Designing a minibinder against a SpoIIAA-like protein

The target is a SpoIIAA-like protein from Salinarimonadaceae.

Target sequence: MLEINETYASDIVRLRLSGIVTSYEVEQAIPQLDRLFSERKPLRLLVELLGLESIEPMAAWEELSFLARHRDETARVALIVDTPGERIVARVTEFFTGGEHREFHHGEEAEARAWLRATQERISS

Starting binder sequence: QSRKELLRQLFSVFAEMVAIIQEAIEEVRERGDGDDDDEEVEEIEEKYIEKLRELAERMFELWEELQ

Modelled complex:
Amino acid sequence: MLEINETYASDIVRLRLSGIVTSYEVEQAIPQLDRLFSERKPLRLLVELLGLESIEPMAAWEELSFLARHRDETARVALIVDTPGERIVARVTEFFTGGEHREFHHGEEAEARAWLRATQERISS
Amino acid sequence: QSRKELLRQLFSVFAEMVAIIQEAIEEVRERGDGDDDDEEVEEIEEKYIEKLRELAERMFELWEELQ
Repeated sequence: MLEINETYASDIVRLRLSGIVTSYEVEQAIPQLDRLFSERKPLRLLVELLGLESIEPMAAWEELSFLARHRDETARVALIVDTPGERIVARVTEFFTGGEHREFHHGEEAEARAWLRATQERISS
Repeated sequence: QSRKELLRQLFSVFAEMVAIIQEAIEEVRERGDGDDDDEEVEEIEEKYIEKLRELAERMFELWEELQ
């Protein structure tokens, strides 16, 4: 299952992957995600893996290709993972996204959201 | 060298990556049996992660050639 949520806090977009992720779900999600990246770059992502069992090959292709297209449009990615297998998927996600990455455990969502918000200083020079 | 051949190579590398991800998920799940096994599980994870990193780099190289 793939779920997408927007929140008002600091332009955080939540992606939740659980069970079996299908290409149909990813194809339905991509237009919304393209719009969010276009409107809110650089984006802050909260990626939650919860009981992920498998990803259909075409779903993985579309998801990774999508992330690669927007690689320069992410500022931070917080990954919430509990199992060792989910950590492997998280590291692959990190290879395909730009910006800063940090892993958190289930139950640390508040910390993850605080980290996603806290450092937007780059002002500038 | 042709665009069609580059796409075939890209799909081939991707298919290998997906197979390794599925294999890694299953092997790590089978070994995650006790709390004291965390170091062993981490070693297995790092082995798979290193291979996946190499494949991801190869995918990015092929994507750049397609530009």

Every structure and every change in binding described here is computed, not measured.

The first design makes two binder mutations, F14Y and E46Y. Phe14, in helix 1, rests against the target's Pro57, Ala60, Trp61 and Leu64, while Glu46, in helix 2, has no stable contact. The pair comes out behind the starting design in the prediction, so the start remains the baseline. Tyr14 keeps those neighbours and hydrogen-bonds to the Trp61 backbone, and Tyr46 finds no partner. Burying a hydroxyl in this nonpolar patch may cost more than the bond repays.

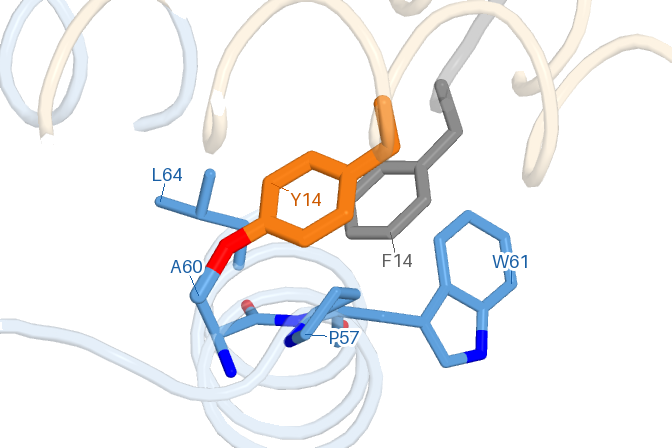
F14Y beside the target's Pro57, Ala60, Trp61 and Leu64, with the old side chain gray, the new one orange and target residues blue. The close-ups each come from a single predicted structure, whose polar contacts are dashed; the text follows the consensus of the predictions, so the two can differ.

R29H replaces a helix 1 arginine that only grazes the target's Leu52 and Glu53. In silico the design is level with the baseline, which stays. His29 makes no lasting contact, suggesting that the arginine contributes little.

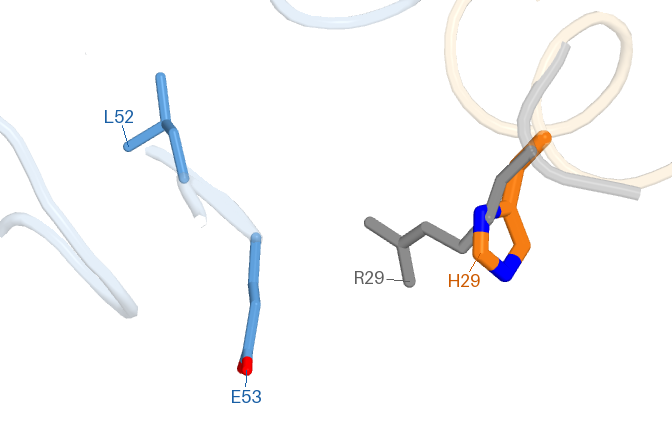
R29H with the target's Leu52 and Glu53.

R29N changes the same arginine, and G32E replaces a nearby glycine with no regular hold on the target. This design outperforms the baseline in silico and takes its place. Asn29 hydrogen-bonds to the backbone of the target's Gly85, and Glu32 lies against Pro84. Backbone at the start of a helix often has unpaired hydrogen-bond donors, which could suit asparagine, but either mutation may supply the gain.

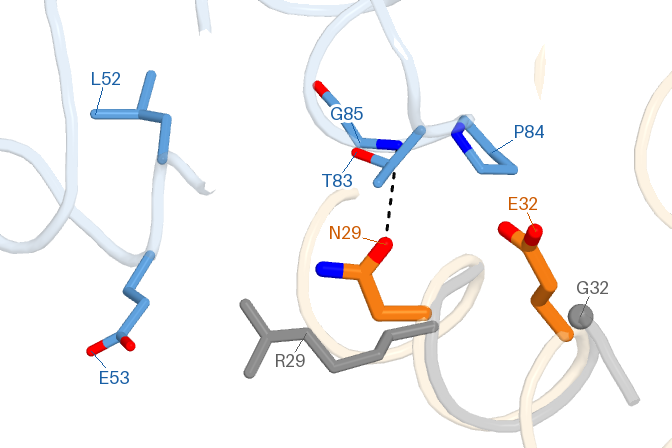
R29N and G32E with the target's Leu52, Glu53, Thr83, Pro84 and Gly85.

L52M and M59L both fall in helix 2, where the binder's Leu52 touches the target's Val92 and its Met59 touches Phe96. The design comes out far behind in the prediction and is dropped. The binder can no longer be placed reliably, so there are no contacts to interpret. Both swaps preserve hydrophobicity, which hints that shape matters too.

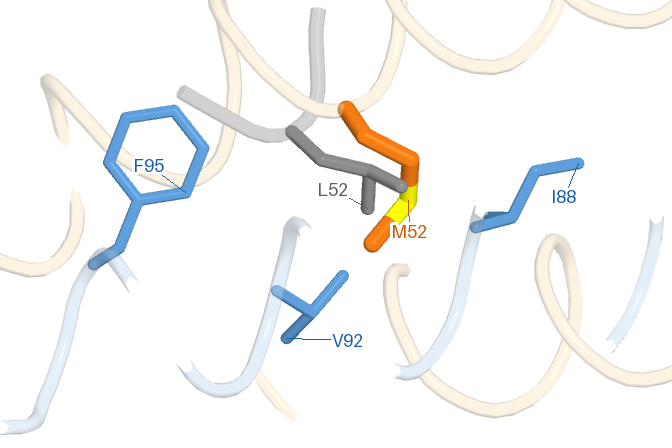
L52M with the target's Ile88, Val92 and Phe95.

Next come A24V and I25S in helix 1. Ala24 sits against the target's Ile88, and Ile25 against Gly85 and Val89. The pair underperforms in silico and is not kept. Val24 still meets Ile88, while Ser25 hydrogen-bonds to the Gly85 backbone but no longer reaches Val89. The new bond may be poor compensation for lost nonpolar packing.

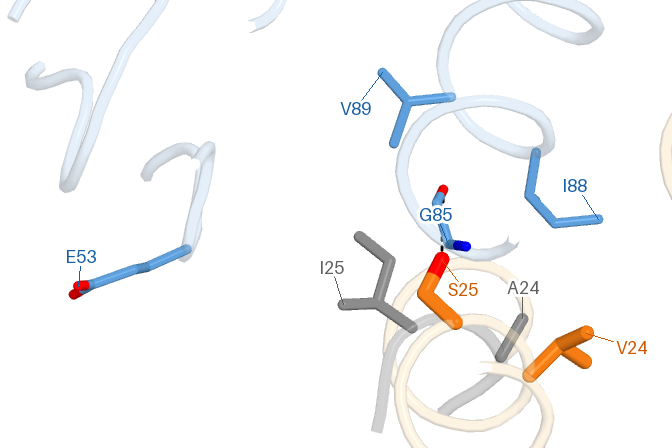
I25S and A24V with the target's Glu53, Gly85, Ile88 and Val89.

I21W and L52I alter binder residues that contact the target's Val92 from opposite helices. The prediction puts this design far behind, leaving the baseline unchanged. Trp21 spreads across the target's Ile55, Leu64, Val89 and Val92, and Ile52 touches Val92 and Phe95. Broader contact need not mean a better fit: the large ring or the branched isoleucine may disturb the packing between the binder's helices.

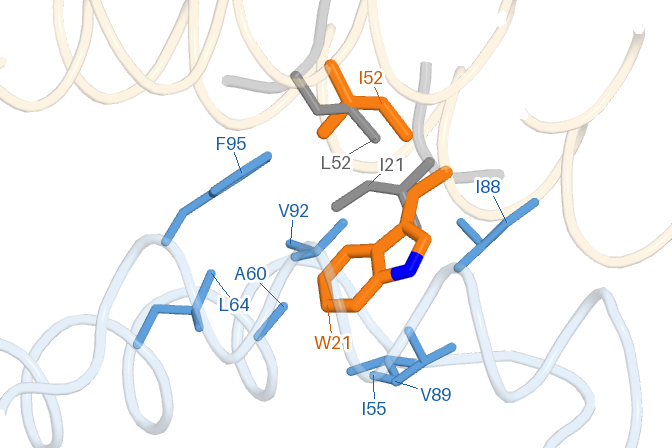
I21W and L52I with the target's Ile55, Leu64, Val89, Val92 and Phe95.

A24L is paired with L52M, changing the binder's alanine on the target's Ile88 and its leucine on Val92. The design underperforms by a wide margin in silico and is discarded. No dependable binding arrangement emerges. L52M has now appeared in two such designs, which casts suspicion on it, although leucine could also be too large for position 24.

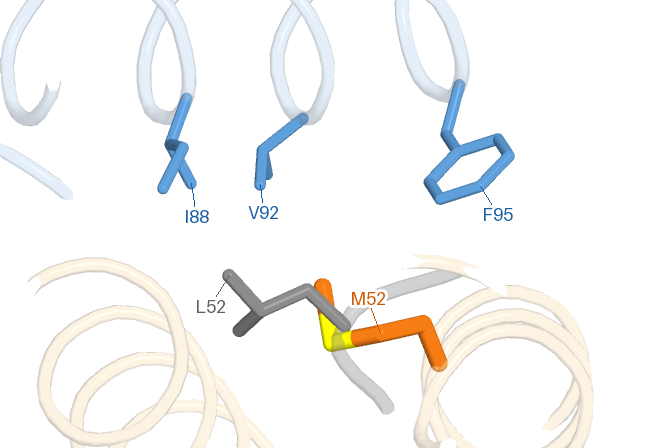
L52M with the target's Ile88, Val92 and Phe95.

I49V shortens a helix 2 residue lying along the target's Arg91, and L52F puts a ring in place of the leucine on Val92. This pair comes out far behind in the prediction and is set aside. The binder's position is again uncertain, perhaps because the space by Val92 cannot take phenylalanine.

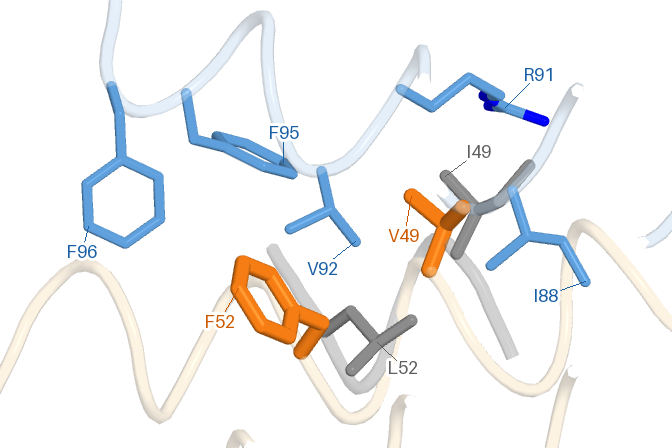
L52F and I49V with the target's Ile88, Arg91, Val92, Phe95 and Phe96.

A24G removes the binder's methyl group that meets the target's Ile88. The prediction shows essentially no change, and the baseline keeps alanine. Gly24 only brushes Ile88, and the binder's Val28 loses touch with it too, so these contacts seem to matter little.

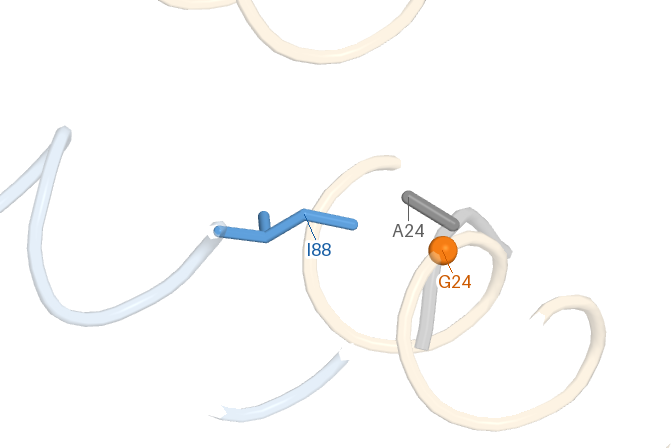
A24G with the target's Ile88.

A24V returns with F60L, which replaces a helix 2 ring lying against the target's Ala68, Arg71 and Phe96. The design ties with the baseline in silico and is not adopted. Val24 stays on Ile88, and Leu60 keeps the ring's partners, so position 60 apparently need not be aromatic. The tolerance of valine here also points toward I25S as the likelier cause of the earlier loss.

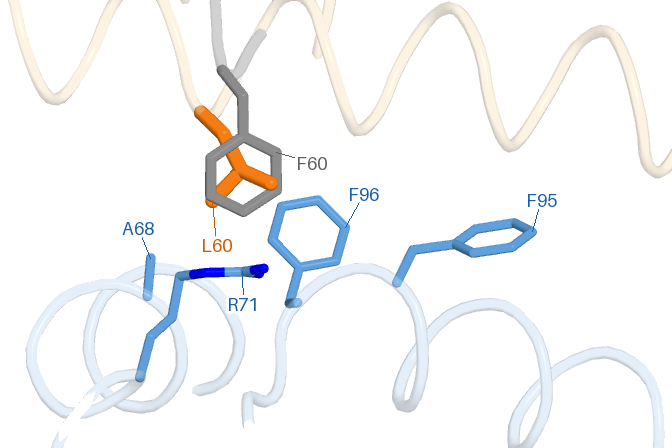
F60L with the target's Ala68, Arg71, Phe95 and Phe96.

W63D exchanges a tryptophan near the end of helix 2, in contact with the target's Ala68 and Phe96, for a small acid. It comes out behind in the prediction, and tryptophan stays. Asp63 has no steady partner. Because this mutation is made alone, it is good evidence that the position benefits from a large nonpolar side chain.

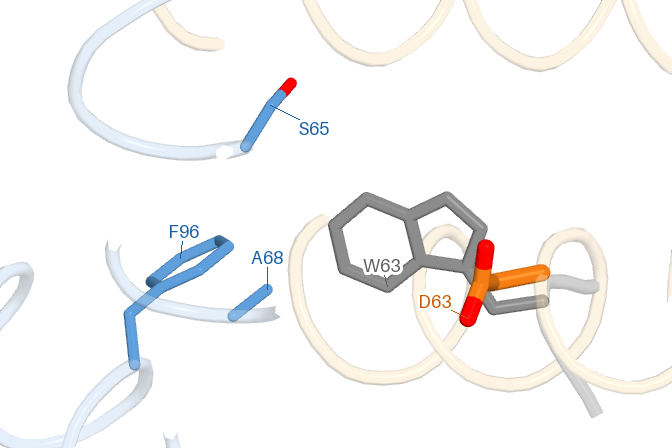
W63D with the target's Ser65, Ala68 and Phe96.

I21T and I25F change the helix 1 isoleucines that meet the target's Val92 and its Gly85 and Val89, respectively. Together they come out ahead in the prediction and form the new baseline. Thr21 only skims Ile88, Val89 and Val92, whereas Phe25 covers Gly85 and Val89 and extends to Glu53. Glycine leaves room for a ring to lie close to the backbone, and the smaller threonine may help accommodate it, though their contributions cannot be separated.

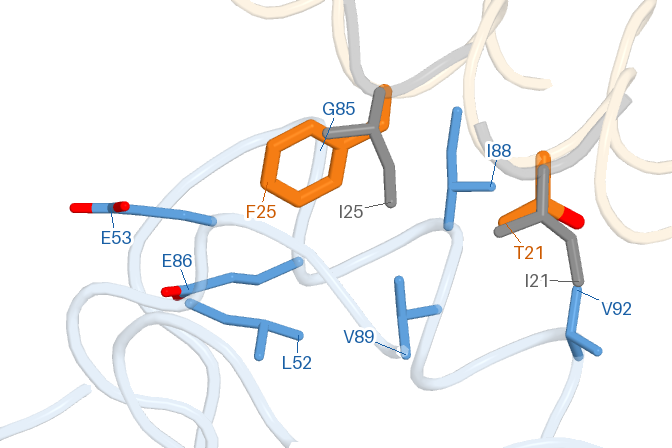
I25F and I21T with the target's Leu52, Glu53, Gly85, Ile88, Val89 and Val92.

L10V shortens a helix 1 residue on the target's Trp61, and F60Y adds a hydroxyl to the ring by Ala68, Arg71 and Phe96. In silico the design underperforms badly, so neither is retained. Val10 still touches Trp61, and Tyr60 keeps its packing while hydrogen-bonding to Arg71 and the Phe96 backbone. These contacts do not explain the drop.

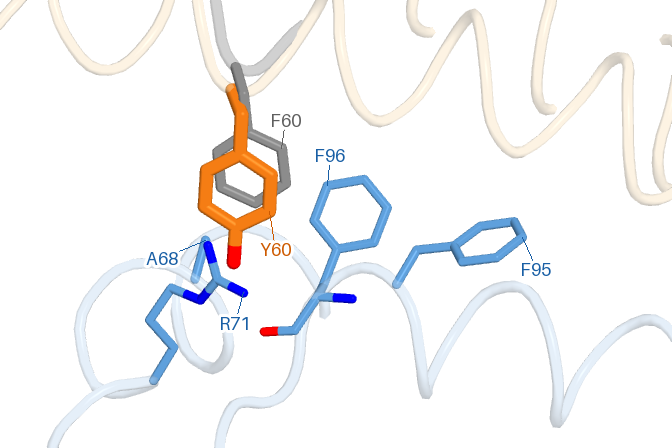
F60Y with the target's Ala68, Arg71, Phe95 and Phe96.

F11W and F14K replace two helix 1 rings on the target's Trp61, with Phe14 also touching Pro57 and Ala60. The prediction leaves this design far behind the baseline, which stands. Trp11 remains on Trp61. Lys14 touches Trp61 and hydrogen-bonds to the target's Ser65 but gives up Pro57 and Ala60, and the binder's Leu10 and Met59 lose Trp61. A charge probably fits poorly in this hydrophobic cluster, though the bulkier Trp11 may share responsibility.

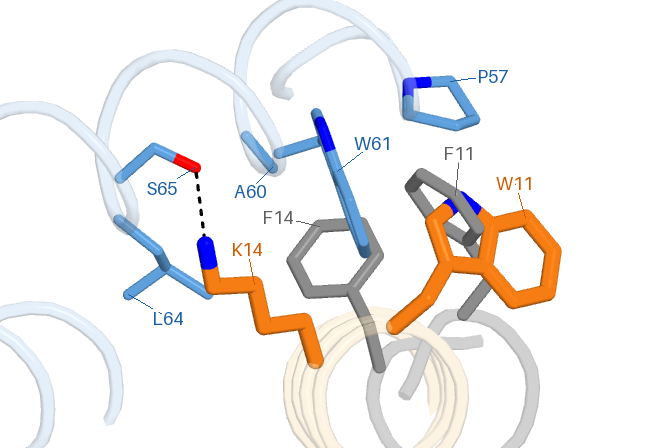
F14K and F11W with the target's Pro57, Ala60, Trp61, Leu64 and Ser65.

D35G lies in the loop between the binder's helices, where Asp35 has no consistent target contact. The design outperforms in silico and becomes the baseline. Gly35 makes no contact either, so the interface offers no direct explanation. Glycine might ease the turn or reduce repulsion within a very acidic loop.

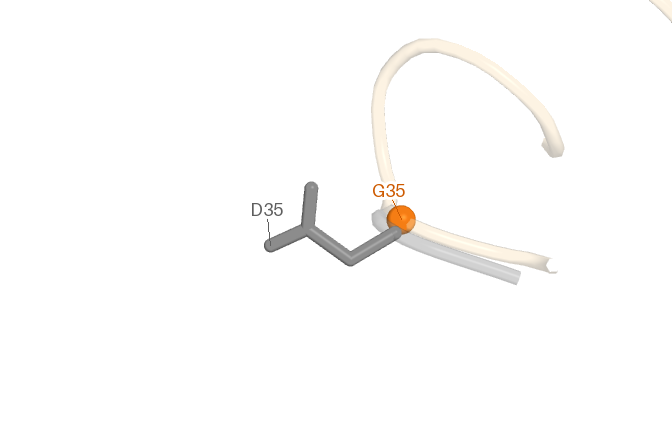
D35G, with no target residue close enough to be drawn.

E45F and M59I are both in helix 2. Glu45 forms a salt bridge with the target's Arg87 and touches Pro84 and Ile88, while Met59 meets Trp61 and Phe96. The prediction is roughly even, and the baseline holds. Phe45 lies against Arg87, Ile88 and Arg91, and Ile59 keeps only Phe96. The binder's Glu42 now pairs with Arg87, which may make up for the lost bridge.

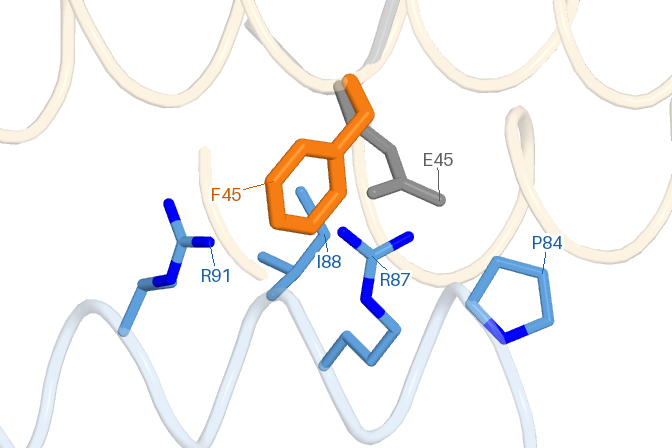
E45F with the target's Pro84, Arg87, Ile88 and Arg91.

A24K puts lysine in place of the alanine on the target's Ile88, and F25I removes the ring that now spans the target's Leu52, Glu53, Gly85 and Val89. The design comes out far behind in the prediction and is rejected. No trustworthy complex is modelled. Lysine may be too long and polar here, or Ile25, acceptable earlier, may be insufficient beside Thr21.

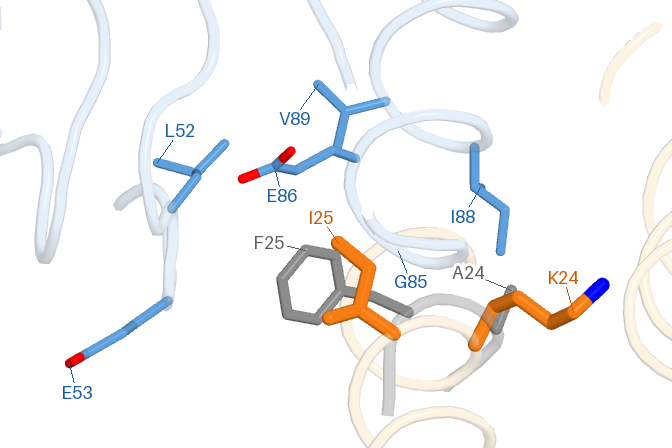
F25I and A24K with the target's Leu52, Glu53, Gly85, Ile88 and Val89.

F14R and L52E introduce charges where the binder's Phe14 meets the target's Ala60 and Trp61 and its Leu52 meets Val92. The pair underperforms severely in silico and is not carried forward. The binder finds no well-defined position, plausibly because both charges would have to shed water against nonpolar surface.

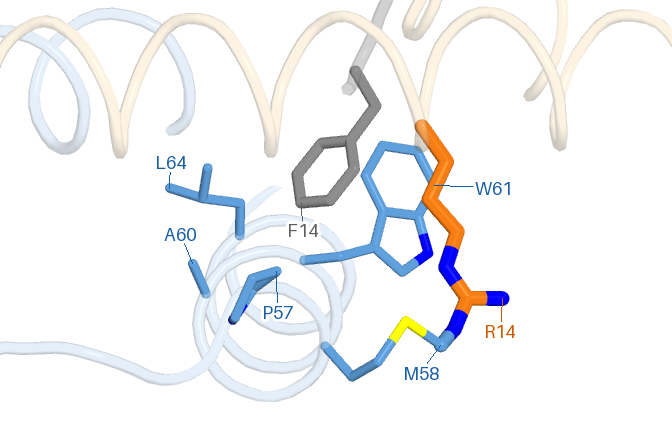
F14R with the target's Pro57, Met58, Ala60, Trp61 and Leu64.

The best design carries I21T, I25F, R29N, G32E and D35G. It comes out far ahead of the start in the prediction, with a confidently modelled interface.

Final binder sequence: QSRKELLRQLFSVFAEMVAITQEAFEEVNEREDGGDDDEEVEEIEEKYIEKLRELAERMFELWEELQ

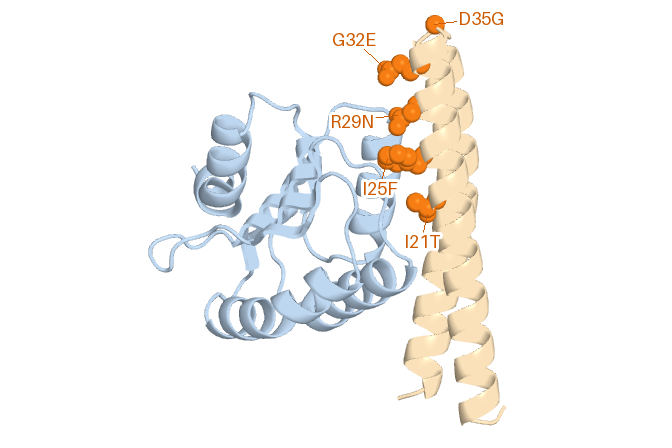
The final complex, with the target pale blue, the binder pale orange and side chains that differ from the start as orange spheres.

The predictions favor a largely hydrophobic binding face. The binder's Leu10, Phe11 and Phe14 gather on the target's Trp61, its Leu52 sits on Val92, and its Met17, Ala56, Met59, Phe60 and Trp63 surround Phe96. Position 63 appears to need nonpolar bulk, while leucine seems able to substitute at 60. Phe14 and Leu52 are best preserved, since every design changing either falls behind, although always with a second mutation present.

Near the target's Pro84 and Gly85, the predictions favor a ring at binder position 25 paired with threonine at 21, and a hydrogen-bonding Asn29 paired with Glu32. They also favor a small residue at 24, glycine at loop position 35 and, more tentatively, an acid within reach of the target's Arg87. They argue against charges on the hydrophobic face, tryptophan at 21, and counting on a new hydrogen bond to pay for lost nonpolar packing.